# Designing a minibinder for a 2OG-Fe(II) oxygenase

The target was a 2OG-Fe(II) oxygenase family protein from Bacteriovoracales.

Target sequence: MHIIKDQELLKNGHLVKTFPMGDEVILMIKKQDYLELDRWIQEKLQKDGALFNELYQYANFNSIEHIIAKREAQTDEEGIWHCDGSRNLAFTLSLNLNPNHIEGGELFFRKKGEEQYLTFTPPQLGTLIIFCTGMNGFEHRVGKVTKGERLTFAGWCSL

Starting binder: MKIYTFEELKEEIKKVYEKHLEEKKKEPSREIFKELLNLSKEIQMLENKEERKIAKELIKEYFKNVLGFEDVLGLIYPA

In silico complex, binder last:
Amino acid sequence: MHIIKDQELLKNGHLVKTFPMGDEVILMIKKQDYLELDRWIQEKLQKDGALFNELYQYANFNSIEHIIAKREAQTDEEGIWHCDGSRNLAFTLSLNLNPNHIEGGELFFRKKGEEQYLTFTPPQLGTLIIFCTGMNGFEHRVGKVTKGERLTFAGWCSL
Amino acid sequence: MKIYTFEELKEEIKKVYEKHLEEKKKEPSREIFKELLNLSKEIQMLENKEERKIAKELIKEYFKNVLGFEDVLGLIYPA
């Protein structure tokens, strides 16, 4: 039984999509209303929600974890290469209103054991990157933010 | 979601690790991972950048030898 249901995703390890971001979300971001943002994404991730349905096209799963991920300049916290372990699928949904003001914060993505990697600079609001975990032999890390603020919904889908 | 002070959050991280040890399994249970997710959410709410860094490093240090550490890393280094 295949957990990943998409051949391009299996081959390349990732997909890039756009998810609709209404004015209410933009307002929540400007107000830094992370509680309302968390509630918003939870609604979209409920069964038959728009984000749930988008993700379910690509993998079988019955549970979803999500978190608002914020990375700011002047932290020594850079991501390390990791694979998200036993999760079936991972995703990141951009909340960046002004991505051109961000330096660093790249998502680096590669097959385990390879030195070559893909680089995703912080994308515009509503960019949805869906990607494979270590279960399909991929790993990723987020580079240090050196200017501005990188904000995303990060999430994971599991059985 | 409860808002914790930084000192409260450090104590909660320690308590979650102690619960894991009491389970006497190399791999943390689903319940432990749920608590870790909630702690990571609270860490993201800390205003102080250095406190956020320290809290994430504390989770990493406590859990570095568990089976499933890659799942823990995902929670503290979300994309």

Every structure and outcome here was computed, and none has been confirmed by experiment.

## The binder's helices and tail

The binder mutations K41Q/R52K/G74N/L75R were predicted to fall far short of the starting design. Q41 gave up the salt bridge to target D38, and K52 traded one with target E72 for one with D76. L75 had rested against the target's R87 and W156, whereas R75 left the tryptophan and put a positive charge beside the arginine. That repulsion may have contributed to the binder's shift in position.

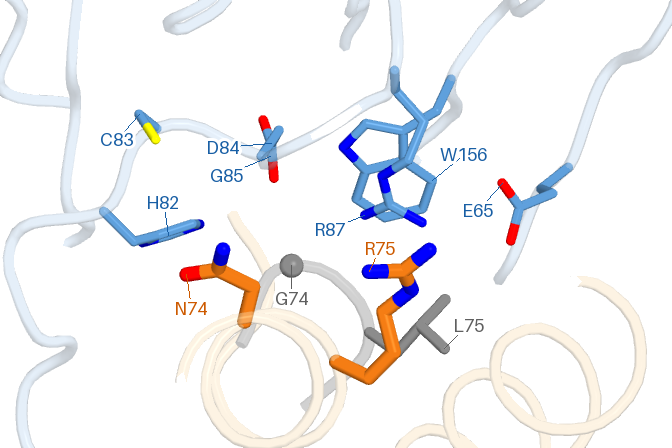
L75R and G74N near target D84, R87 and W156, with old side chains in gray, new ones in orange and target residues in blue. Only one of the repeated predictions is pictured each time, with dashes for its possible hydrogen bonds; the text counts only contacts that most of the models share.

Looking at L37Y/Q44D, the predicted verdict was strongly unfavorable. In the starting binder, L37 lay against target E65, while Q44 touched target I67 and hydrogen-bonded to the backbone of K70. The variant could not be placed reliably, so neither mutation could be singled out.

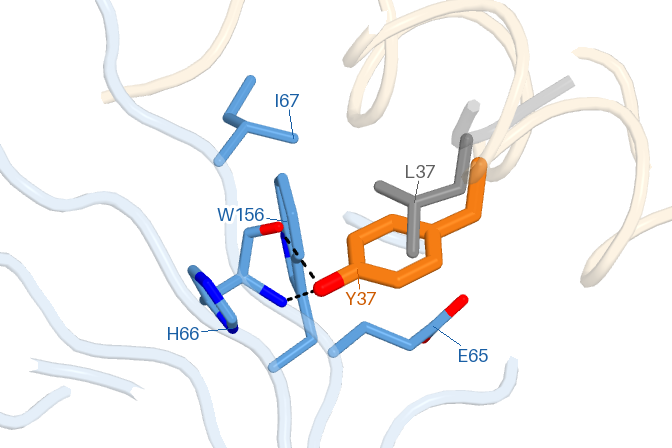
L37Y with target E65, H66 and I67.

Predicted affinity dropped sharply with K60R/E70D/L73P/P78L, and the binder shifted. Its shorter D70 lost hold of target H82 and C83, and P73 left target I80 and H82, perhaps also distorting its own helix. In the tail, L78 kept none of the proline's contacts with target I67, A69, R71 and W156. Meanwhile, binder R60 brought a like charge near target R71.

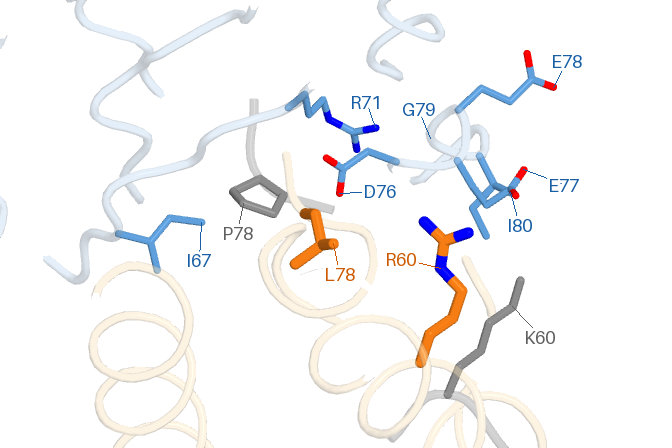
P78L and K60R with target I67, R71 and E77.

The set M45I/K49P/G74A was predicted to outperform the starting design and became the best design so far. Binder I45 kept the contact with target Y34 and added I68. Where glycine had only grazed the target, A74 settled against its D84 and W156. P49 still touched target T75 but surrendered the lysine's salt bridge to E72. Closer packing may have outweighed that loss.

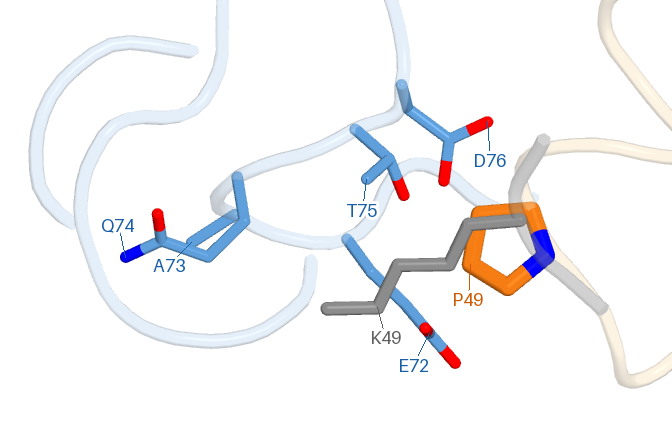
K49P beside target E72 and T75.

## Polar contacts with the target's loops

For L37K/Q44N/D71A/Y77I, the binding prediction was much less favorable than for the best design so far. Binder D71 had hydrogen-bonded to target S86 and paired with R87, which alanine's side chain cannot do. I77 lost the tyrosine's contacts with target E77 and H82. K37 and N44 found new partners, but in a different binding arrangement, suggesting that the original had lost its anchors.

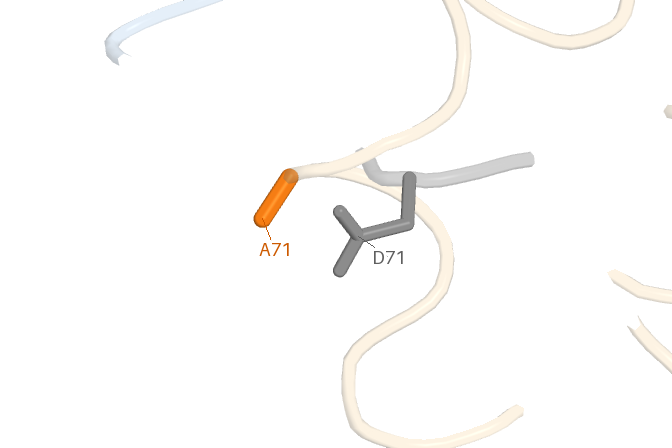
D71A, with the old binder laid onto the new pose and no target residue close enough to draw.

Expected affinity declined steeply with I45T/R52V. Binder T45, more polar than isoleucine, no longer held target Y34 and I68. V52, short and uncharged, lost the arginine's salt bridges to target E72 and D76. A hydrophobic patch and a charged one vanished together, so either could have mattered.

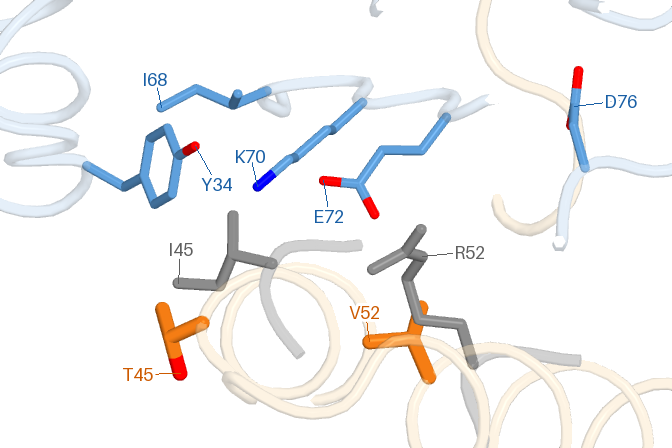
R52V and I45T with target Y34, I68, E72 and D76.

The combination L37M/S40N/K41E/R52Q was predicted to trail the best design so far by a wide margin, and gave no dependable complex. Charge was a plausible cause: E41 put an acid where lysine had paired with target D38, and Q52 removed the positive charge facing target E72 and D76.

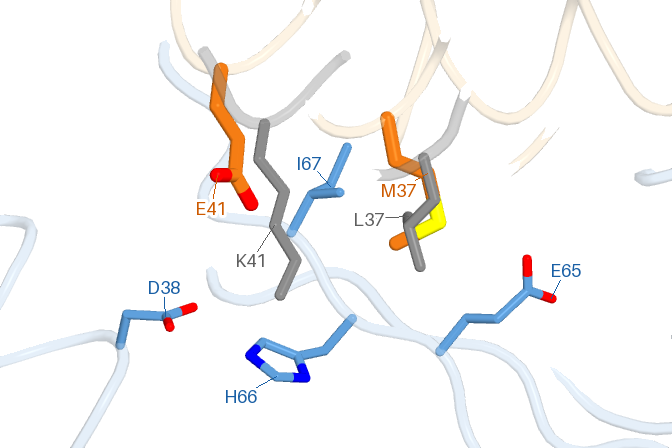
L37M and K41E near target D38, E65 and I67.

With R52K/E57A/A79H, the predicted verdict was about neutral, and the mutations were not kept. Binder K52 exchanged its salt bridges for a hydrogen bond to the backbone of target K70, while A57 removed a like charge near target E77. H79 retained its backbone bonds to target T92, R150 and T152, and its ring reached F131, H140 and W156. Gains and losses may have cancelled, but the extra contacts brought no net benefit.

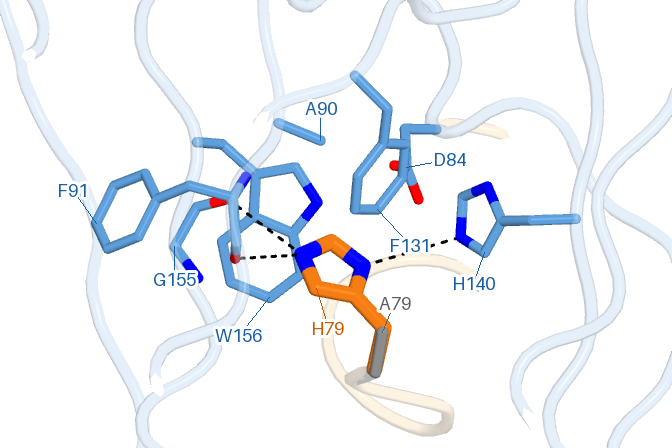
A79H among target F131, H140 and W156.

## Along the target's strand and neighboring loops

Modelled affinity fell heavily with E18Q/L37Y/Q44D/P49K. Binder Y37 added contacts with target H66, and K49 recovered the salt bridge to target E72. However, D44 lost touch with target I68, and the binder's A79 lost its bonds to target T92 and T152. Q18 stayed clear of the interface. Aspartate may have suited the strand's isoleucines poorly, though it was never tested alone.

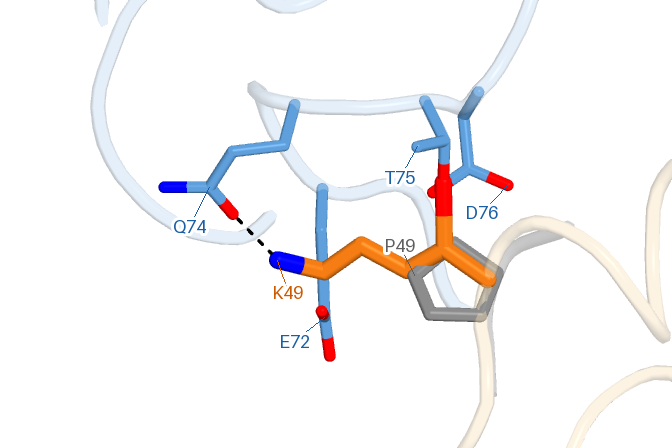
P49K with target E72, Q74 and T75.

The pair E12K/L37Y was predicted to beat the best design so far and replaced it. Leucine had touched only target E65, but the larger tyrosine lay along E65, H66 and I67, hydrogen-bonding to the H66 backbone. Binder M1 also picked up target L35. K12 had no lasting target contact, making Y37 the likelier contributor, although it was not isolated. Both earlier losing designs with Y37 had also carried Q44D, adding to the suspicion around that aspartate.

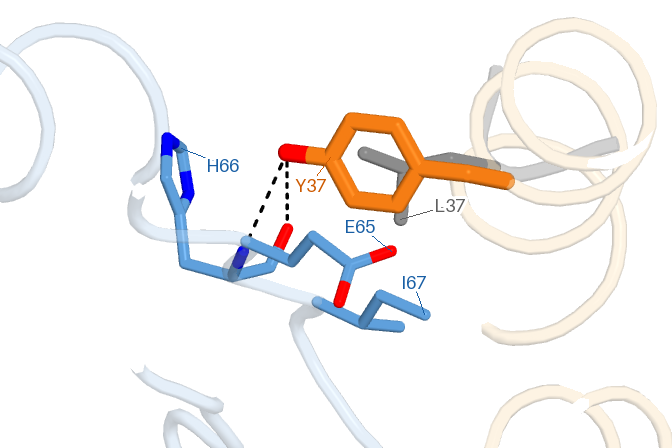
L37Y alongside target E65, H66 and I67.

Turning to M1I/E70H/L73M, the predicted verdict was unfavorable. Binder I1 kept target L35 but lost D38. H70 still lay against target H82 and C83, without glutamate's hydrogen bond to the C83 backbone, and M73 held target I80 but not H82. Binder L75 also left target W156, suggesting that the fourth helix sat less snugly.

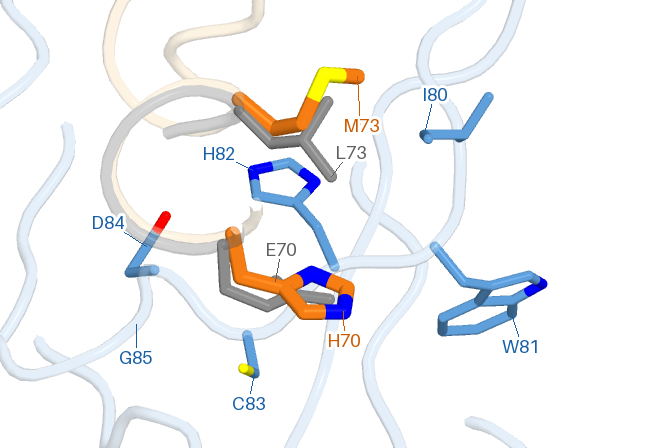
E70H and L73M near target I80, H82 and C83.

Computed affinity declined with Y37K/I45L/A55L. Binder K37 still touched target E65 and I67 but lost H66 and its backbone hydrogen bond. L45 kept target Y34 and lost I68, just the contact that the earlier methionine had lacked, hinting that isoleucine's shape mattered. L55 made no persistent contact with the target.

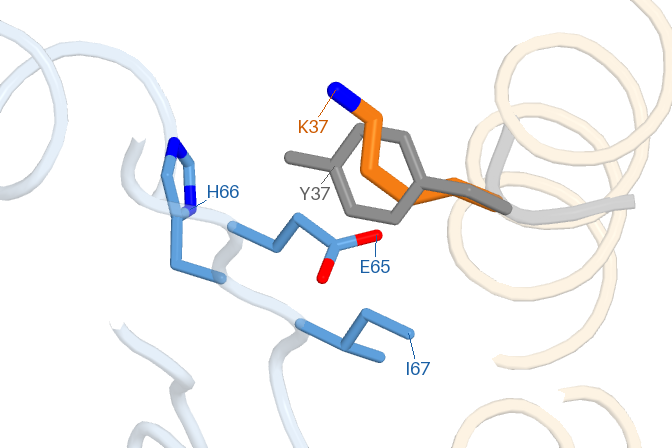
Y37K beside target E65, H66 and I67.

## The tail and the helices around it

The set I45E/Y77I/P78I/A79F was predicted to perform far below the best design so far, with no trustworthy placement. It put a charge where binder I45 had met target Y34 and I68. It also rebuilt the tail, removing the Y77 ring from target G79 and I80 and the rigid P78 from target A69 and W156. Either disruption might have been enough.

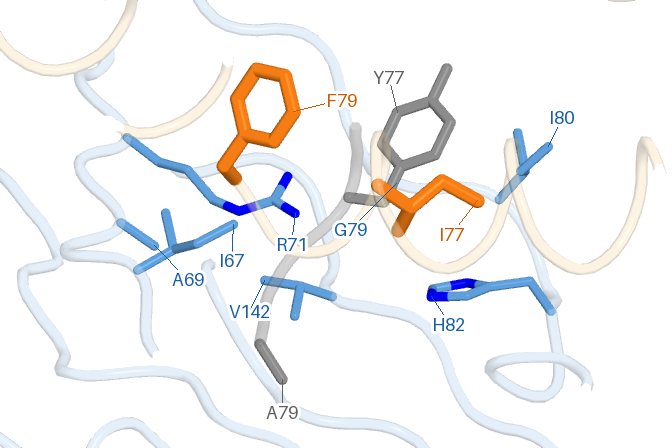
A79F and Y77I laid onto the earlier design's pose, near target R71, I80 and V142.

For Y37R/S40F/E57H/L75K, the binding forecast was also strongly unfavorable, and the binder's position was uncertain. The mutations removed its tyrosine from target H66 and added bulk beside target I67. K75, like R75 before it, replaced the leucine at target W156 with a positive charge, plausibly a poor neighbor for target R87.

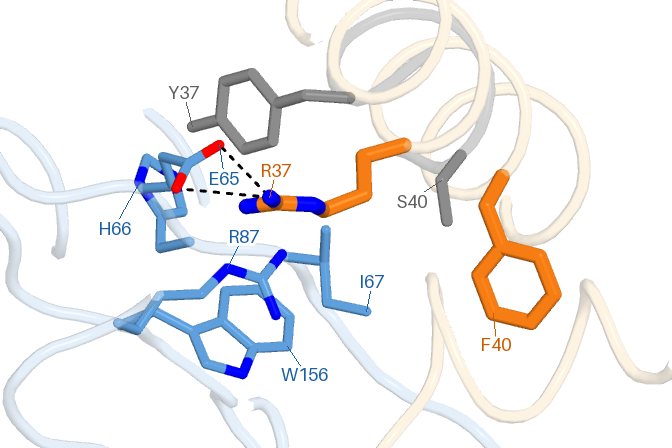
Y37R and S40F near target H66, I67 and W156.

Predicted affinity fell a long way with I45M/R52Y/D71G/Y77I, again without a reliable complex. Y52 removed the binder's charge facing target E72 and D76, while G71 had no side chain to bond with target S86 and R87. Too many contacting residues changed to assign a cause.

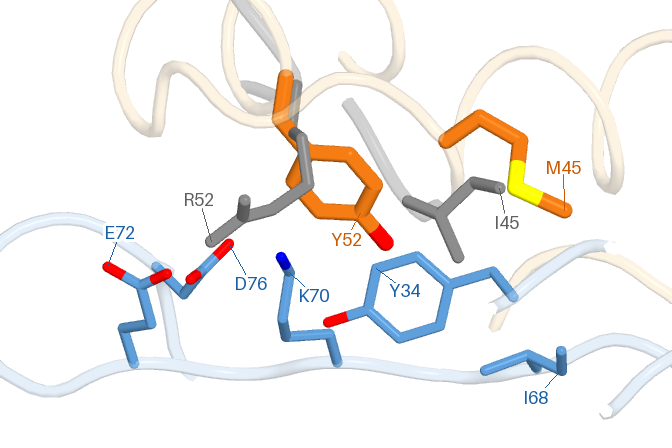
R52Y and I45M laid onto the earlier design's pose, near target Y34, I68 and E72.

## The interface's edges and the target's tryptophan

The substitutions M1I/K41A/L46F/E50Q were predicted to underperform the best design so far by a large margin. Binder I1 only brushed target L35 and D38, and A41 touched target I67 but lost the salt bridge to D38. F46 and Q50 offered little contact. Binder Y37 also slipped off target H66, so releasing D38 may have unsettled the wider interface.

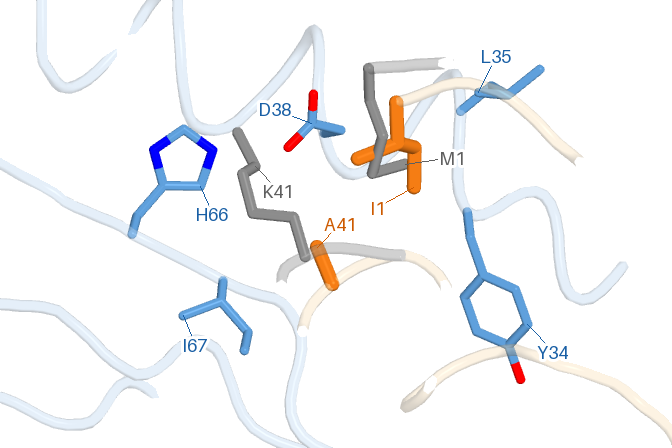
M1I and K41A with target L35, D38 and I67.

Looking at Y37H/K41V/A74H/A79E, the predicted verdict was heavily unfavorable, and no convincing complex emerged. Binder V41 could not form the salt bridge to target D38, and H74 may have been too bulky for the spot alanine filled against target D84 and W156. Those explanations remained guesses.

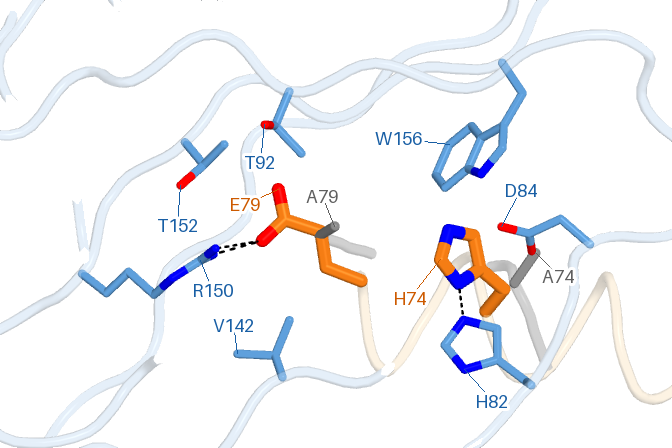
A79E and A74H near target D84, R150 and W156.

Expected affinity improved with F33L/N38E/E47P/G68N, and all four mutations were kept. Binder L33, E38 and N68 had no sustained target contacts, and P47 only skimmed target E72. Elsewhere, binder E70 gained a hydrogen bond to the backbone of target D84 and A74 reached target R87, while D71 lost some packing. The contacts did not clearly explain the gain, though proline and the replacement of glycine might have stiffened the binder's loops.

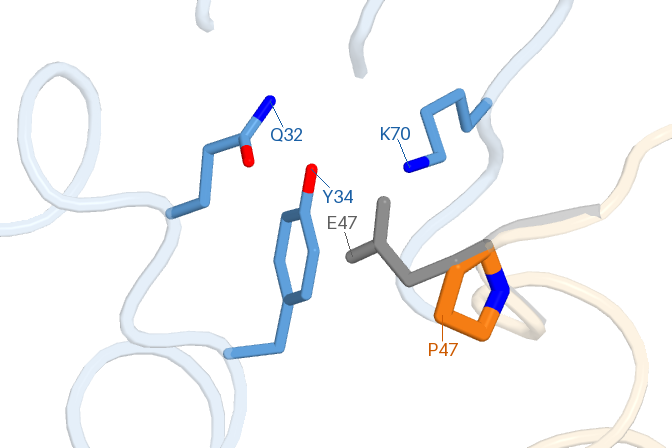
E47P near target Q32, Y34 and K70.

## What this target wants

That design was the best overall, with a confidently modelled interface and predicted binding far better than the start. It carried E12K/F33L/L37Y/N38E/M45I/E47P/K49P/G68N/G74A.

Final binder: MKIYTFEELKEKIKKVYEKHLEEKKKEPSREILKELYELSKEIQILPNPEERKIAKELIKEYFKNVLNFEDVLALIYPA

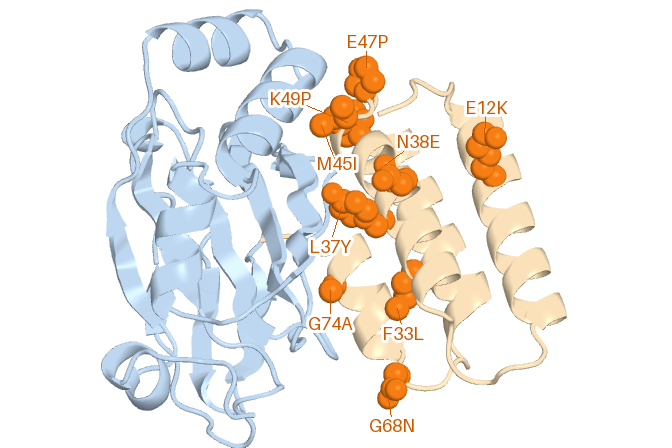
The final complex, with the target in pale blue, the binder in pale orange and side chains that differ from the start as orange spheres.

Because mutations always came in groups, these preferences are inferences. Along the target's strand from E65 to I68, the predictions favored an aromatic tyrosine at binder position 37, neutral glutamine at 44 and branched isoleucine at 45, which also covered target Y34. They favored positive charges at binder 41 and 52, facing target D38 and the E72/D76 pair, with lysine tolerated at 52 in one combination.

On the fourth helix, the preferred residues were acidic E70 and D71, bonding to the target loop from C83 to R87, followed by hydrophobic L73 at target I80 and small A74 and nonpolar L75 at target W156. The favored tail kept Y77 against target I80, P78 against target W156, and a terminal residue whose backbone bonded to target T92, R150 and T152. Alanine sufficed there.

The predictions argued against aspartate at binder 44, polar residues at 45, a positive charge at 75, loss of the charges at 41, 52, 70 or 71, and replacement of Y77 or P78.